# Tuning a minibinder against an antirepressor C-terminal domain-containing protein

The binder covers a mixed surface on its target, an antirepressor protein C-terminal domain-containing protein. Strands offer both polar groups and nonpolar patches, loops add charged and hydrogen-bonding side chains, and a helix presents a tryptophan.

Target sequence: MIPEYITLAEAAKTLNLGPRKMIRTLKSRGILDNQRLPSWRYTKRGLFKVETKSFHHPVRGLQHSAKTLVSPAGLEFLRKEFAEQIDIQEAS

Starting minibinder, 94 residues: DNNYEEELKRMSLSELLSLAISTFRRFKASPPGSSMAIGNRALLYVTLLNIQIKGQEQYLKDKSKRSSVLFYFRKAARLAKGAGLMLPFEPDDQ

The predicted pose of the binder on its target:
């Protein structure tokens, strides 16, 4: 059993949810900020991880990029958070 | 390469704070909304998270370090506020 971090979009697909709608809802609930960084409350629980990468750009110098990843515990948290929406989609 | 997760875990509180300050300066110098600003803000987030984790660990191991840990937490809080990041900055006995 290897802890597999997945992207927010992959988590949404796994839960059969629209990725943009899921992310917008997480922002409105204060779980993510406007740049998709998770609130510390959830990262402290091991639900999310922010992965950063760096690279050298020949002109701009050192650059950084980041993405928010979802742990298996984070996916279960999302499943519970969106349980009514998931049930509605499957019932149709 | 970009093995920042392991690099940050090995850094001291003073090294983490130095990185946080330089990262904050690059964030503020970048055009708002640019990929550079977004990237430096995210790196700042991870760096400040590591200050909290390491400071909390040191405090739990040695409660006499409360004042020195609070110094780092106060500095980190100012940087977080300046970047719009919501991170808690009080040592916890748990």
């Amino acid at each position: 059993m290897i802890p597999e971090y997945i992207t927010l979009a992959e988590a949404a697909k796994t839960l059969n949810l629209g990725p943009r709608k899921m992310i917008r809802t997480l922002k409105s609930r204060g779980i993510l900020d406007n740049q998709r960084l998770p609130s510390w409350r959830y990262t402290k629980r091991g639900l999310f991880k922010v992965e950063t990468k760096s690279f050298h750009h020949p002109v701009r110098g050192l650059q950084h990029s980041a993405k928010t990843l979802v742990s298996p515990a984070g996916l279960e948290f999302l499943r519970k958070e969106f349980a009514e929406q998931i049930d509605i989609q499957e019932a149709s | 390469d970009n093995n920042y997760e392991e690099e940050l875990k090995r850094m001291s509180l003073s090294e983490l704070l130095s990185l946080a300050i330089s990262t904050f300066r690059r964030f503020k110098a970048s055009p708002p909304g640019s990929s550079m600003a977004i990237g430096n803000r995210a790196l700042l987030y991870v760096t400040l998270l590591n200050i909290q984790i390491k400071g909390q660990e040191q405090y739990l191991k040695d409660k006499s370090k409360r004042s020195s840990v609070l110094f780092y937490f106060r500095k980190a809080a100012r940087l977080a506020k300046g970047a719009g990041l919501m991170l808690p900055f009080e040592p916890d006995d748990q």

Helix 3 of the binder supplies most of the starting contacts. Helix 1 meets the target's strands, and a loop near the binder's C-terminus lies against the target's tryptophan, W40. Each round mutates the current lead, the best design so far. All structures and binding effects here are computed, and only experiments could confirm them.

## The target's strands and W40

Round 1 makes L43E in helix 3, and the variant is predicted to bind worse. Glutamate rests against target H64 as leucine does, but binder Y4 loses its own contact with that histidine. A charge is probably a poor substitute for a nonpolar surface here, so the starting design stays.

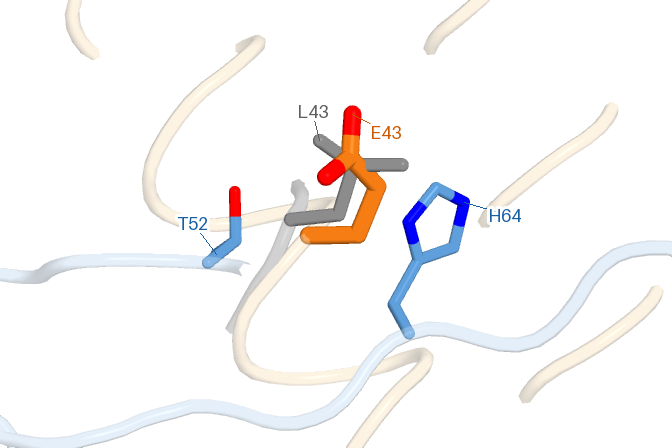
L43E near target T52 and H64, with the old side chain in gray, the new one in orange and target residues in blue. Only one of the repeated predictions is pictured each time, with dashes for its possible hydrogen bonds; a bond that most other predictions lack is treated as absent in the text.

Round 2 combines Y4R in helix 1, Q52M in helix 3 and L85I in the C-terminal loop, a set expected to reduce affinity. Tyrosine's packing against target S54 and H64 gives way to an arginine that only grazes T52 and S54. Methionine keeps the contact with target W40, while isoleucine loses leucine's faint touch on target D33 and L37. The individual effects cannot be separated, and all three are dropped.

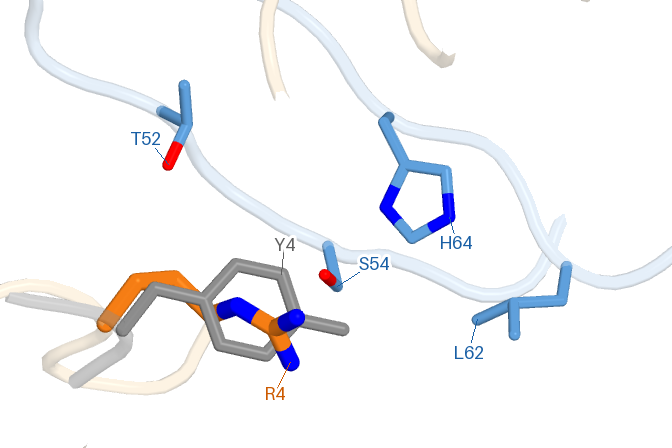
Y4R with target T52, S54, L62 and H64.

In round 3, Y4N alone makes the design more likely to bind, by the model. In place of the ring's packing, asparagine hydrogen-bonds to target T52 and S54, and its backbone pairs with that of T52. A small polar residue seems to let the binder settle along this strand. The variant becomes the current lead.

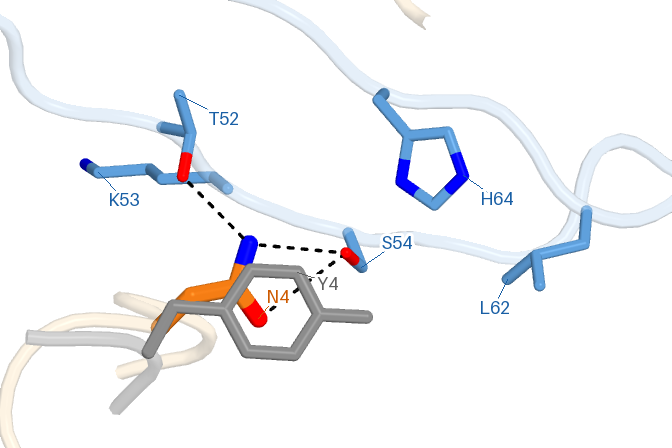
Y4N with target T52, K53, S54, L62 and H64.

Round 4 makes Q52R, which is expected to enhance affinity. In the current lead, glutamine both lies against target W40 and hydrogen-bonds to it; arginine keeps only the packing. The gain may come from the attraction between a positive charge and an aromatic ring, a cation–π interaction. Q52R is carried forward with Y4N.

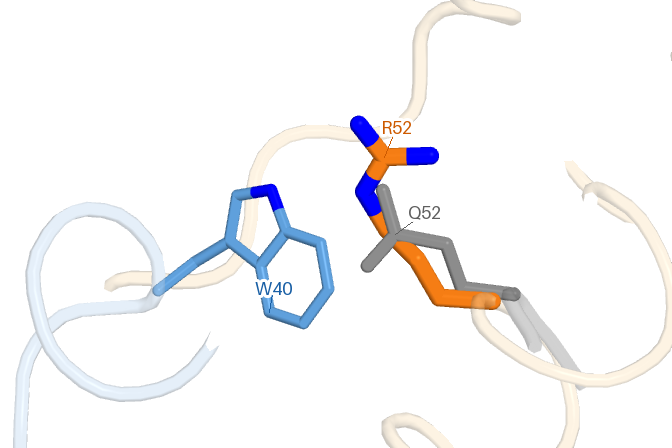
Q52R beside target W40.

## Helix 3 and the contacts around it

Round 5 joins N4H to two helix 3 mutations, V46T and L49E, and the result is predicted to bind far worse. Histidine keeps a hydrogen bond to target S54 but none to T52. Threonine contacts target V50, where valine reaches both V50 and T52. Glutamate gives up leucine's packing against target W40 and only brushes T43. Binder R41 gains a contact with target L37, apparently too little to offset these combined losses, and the set is discarded.

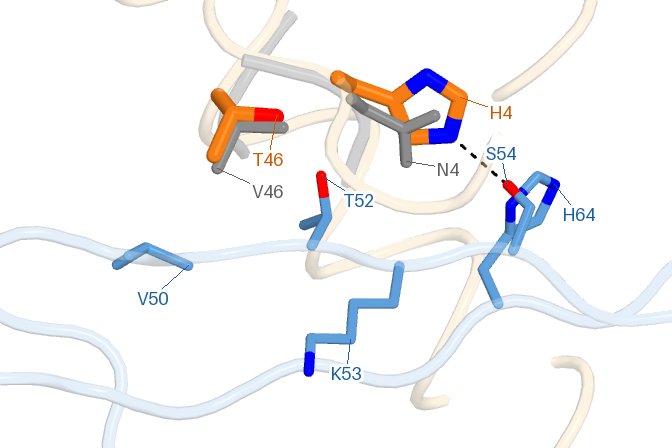
N4H and V46T with target V50, T52, K53, S54 and H64.

With N3E, Y45P and L85Q, the round 6 variant is far less likely to bind, by the model. It cannot be placed reliably on the target, so its contacts are unknown. In the current lead, which stands, binder N3 hydrogen-bonds to target E51, and binder Y45 lies against target L37, P38 and V50. Proline could disrupt helix 3 and glutamate could repel E51, but neither effect is isolated.

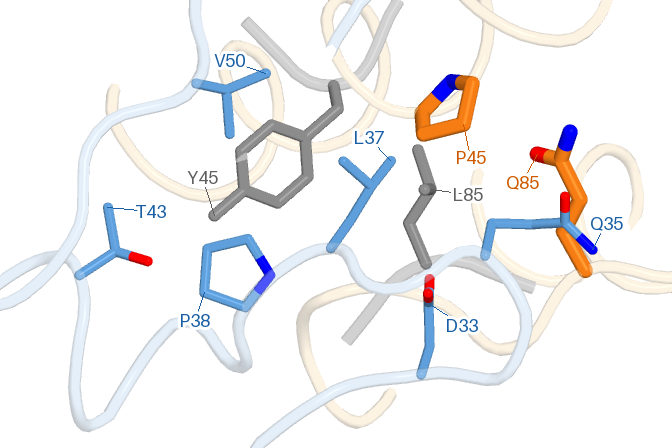
Y45P and L85Q with target D33, Q35, L37, P38, T43 and V50.

Round 7 reverses a charge with R52E and is expected to reduce affinity. Glutamate still touches target W40 and even adds a salt bridge to target K44, so an extra contact need not mean a better design. Arginine now outranks both a neutral and a negative residue, consistent with a preference for positive charge beside the ring. R52 stays.

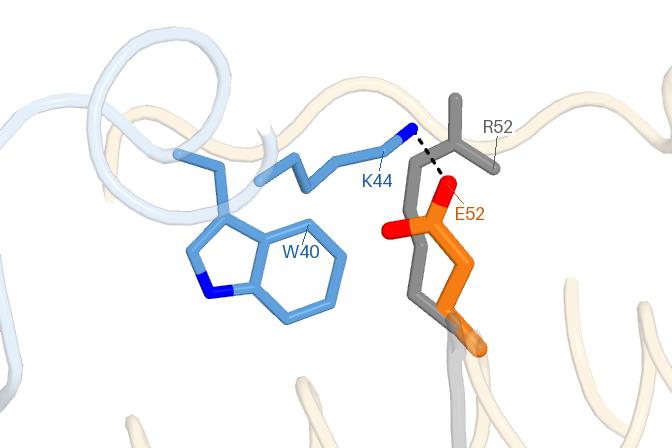
R52E with target W40 and K44.

Round 8 makes R41S in helix 3, and the design is predicted to bind much worse. Arginine forms a salt bridge with target D33 and both packs against and hydrogen-bonds to Q35. Serine retains only a hydrogen bond to Q35, and binder M86 loses contact with target L32. This target loop appears to need arginine's reach and charge, and R41 is kept.

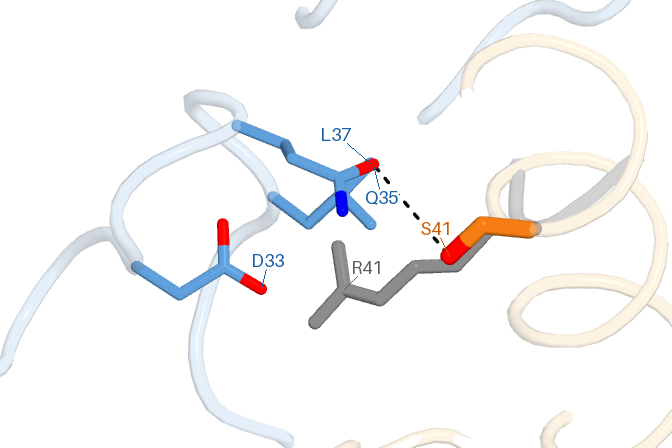
R41S with target D33, Q35 and L37.

Round 9 brings together N3H, R41F and P88K, which are expected to reduce affinity sharply. No dependable bound arrangement emerges. The replaced residues contact three separate parts of the target: N3 meets E51, R41 meets D33 and Q35, and P88 meets W40. Phenylalanine cannot form arginine's salt bridge, a plausible cause given round 8, though the other mutations may contribute. None is retained.

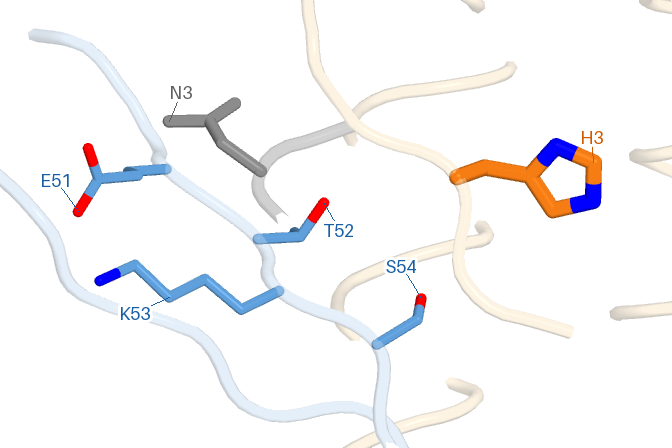
N3H, with the variant laid onto the earlier design's pose, near target E51, T52, K53 and S54.

## The rim of the interface

In round 10, L85N leaves the design less likely to bind, by the model. Leucine only skims target D33 and L37, and asparagine skims L37 alone. Elsewhere, binder I38 gains a backbone hydrogen bond to target Q35, while binder N2 loses its hydrogen bond to the backbone of target S54. The local contacts explain little, though the distant changes suggest a shift in how the binder sits. Leucine stays.

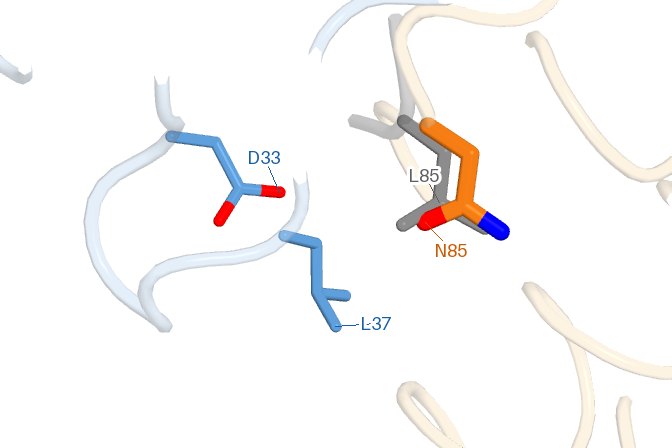
L85N with target D33 and L37.

Round 11 makes R26K in helix 2, and predicted binding is essentially unchanged. Arginine has only a glancing contact with target H64, and lysine has no lasting one. Keeping the charge at such a peripheral site seems to disturb little, and the current lead remains as it is.

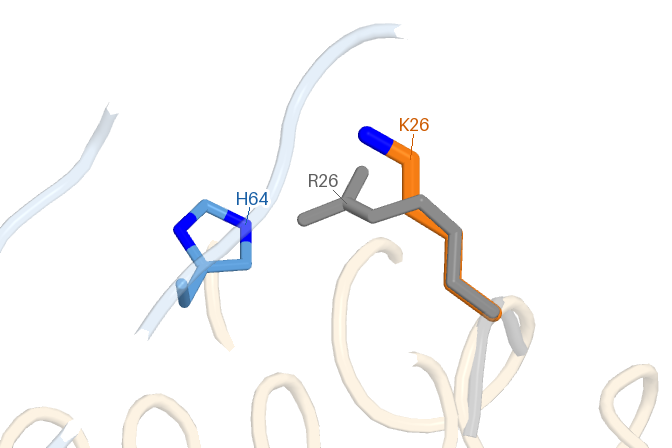
R26K near target H64.

## Around target V50 and T52

Round 12 removes a hydroxyl with Y45F, and the variant is predicted to bind about equally well. Phenylalanine preserves the packing against target L37, P38 and V50 but loses the hydrogen bonds to T43 and the P38 backbone. The ring therefore appears to do most of the work, perhaps because those polar groups can bond just as well to water. With no gain, Y45 is kept.

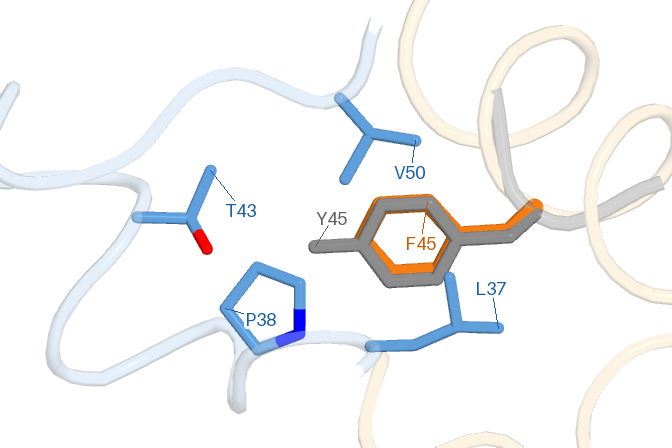
Y45F with target L37, P38, T43 and V50.

Round 13 restores the starting residue with N4Y, making the design much less likely to bind, by the model. Tyrosine merely grazes target T52, the hydrogen bonds to T52 and S54 vanish, and binder N3 loses its hydrogen bond to target E51. This agrees with round 3 and suggests that the bulky ring also unsettles its neighbour. N4 remains.

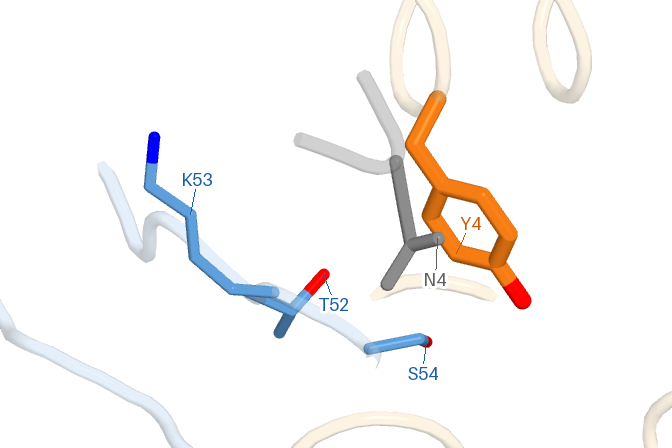
N4Y with target T52, K53 and S54.

V46M, in round 14, is expected to reduce affinity. Methionine contacts target V50 and T52 just as valine does, but binder N2 loses its hydrogen bond to the backbone of target S54. The longer side chain may nudge the binder away from the strand. The current lead keeps valine.

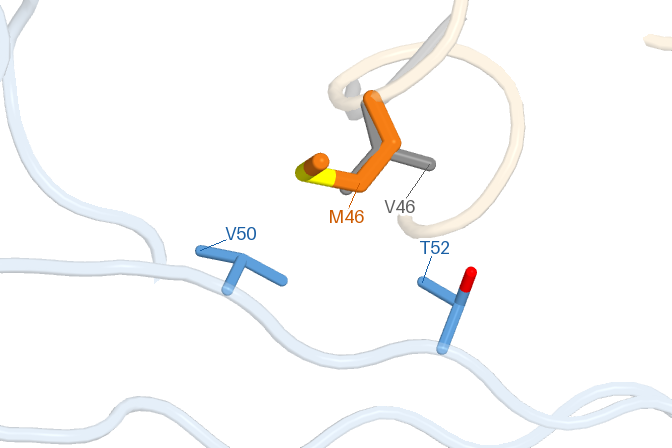
V46M with target V50 and T52.

## The C-terminal loop and the start of helix 3

Round 15 introduces M36E in helix 3 with P88E and D92E in the C-terminal loop, and the variant is predicted to bind better. E36 keeps methionine's contact with target Q63 and adds packing and a salt bridge with R60. E88 rests on target W40 as proline does. E92 forms a salt bridge with target K44, where the shorter aspartate has no stable contact. Pairing with these positive charges plausibly explains the gain, although no single mutation can be credited. All three enter the current lead.

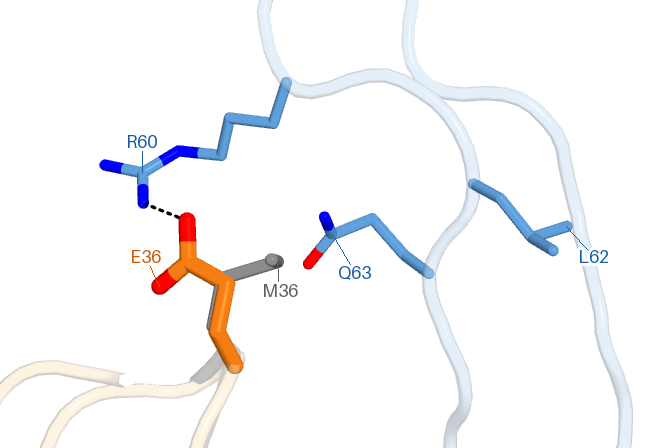
M36E with target R60, L62 and Q63.

Round 16 makes L85R, which is expected to reduce affinity greatly. Arginine loses leucine's light touch on target D33 and L37, and the adjacent binder M86 loses its packing against target L32, D33 and S39. Taken with round 10, this suggests that leucine helps hold the binder in a shape that fits, despite contributing little contact itself. The mutation is dropped.

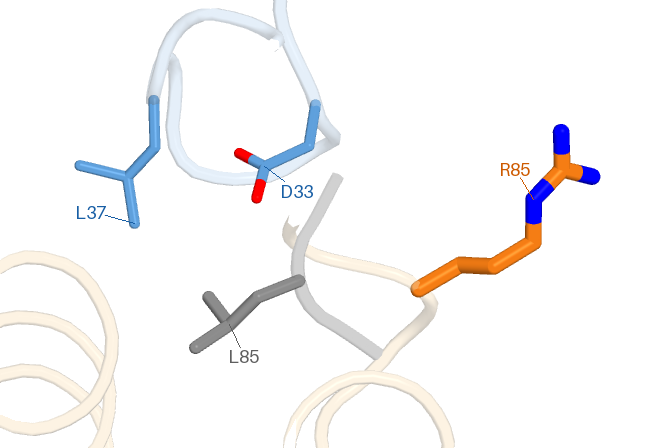
L85R with target D33 and L37.

## The whole interface

The best design carries Y4N, M36E, Q52R, P88E and D92E, and it is predicted to bind far better than the start.

Final sequence: DNNNEEELKRMSLSELLSLAISTFRRFKASPPGSSEAIGNRALLYVTLLNIRIKGQEQYLKDKSKRSSVLFYFRKAARLAKGAGLMLEFEPEDQ

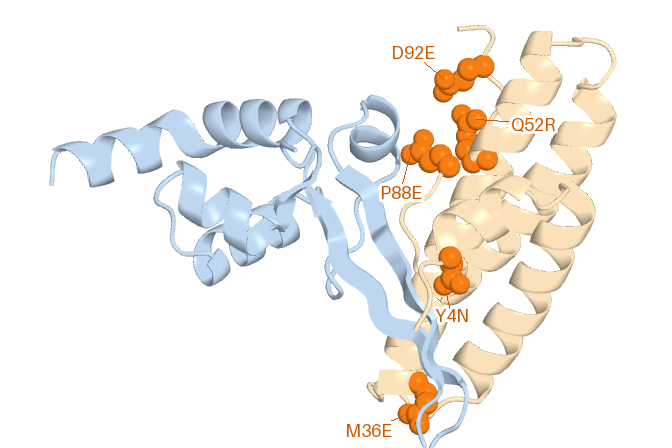
The final complex, with the target in pale blue, the binder in pale orange and side chains that differ from the start as orange spheres.

The predictions favor a nonpolar face on binder helix 3: leucine at 43 against target H64, an aromatic ring at 45 against L37, P38 and V50, a compact valine at 46 against V50 and T52, and probably leucine at 49 against W40 and T43. Arginines flank this face, with binder R41 paired to target D33 and binder R52 lying against W40.

Along the target's strand, they favor asparagine at binder position 4, hydrogen-bonded to T52 and S54, with binder N2 and N3 bonding alongside. In the C-terminal loop, they favor leucine at 85, next to the M86 that packs against the target and pairs with the backbone of W40. Glutamates at binder positions 36, 88 and 92 are favored as a group, which supplies salt bridges to target R60 and K44.

The same predictions argue against tyrosine at binder position 4, a short neutral residue at 41, negative charge at 43 or 52, a longer side chain at 46, and polar or charged residues at 85. Proline at 45 and glutamate at 49 also look unfavorable, though each is seen only alongside other mutations.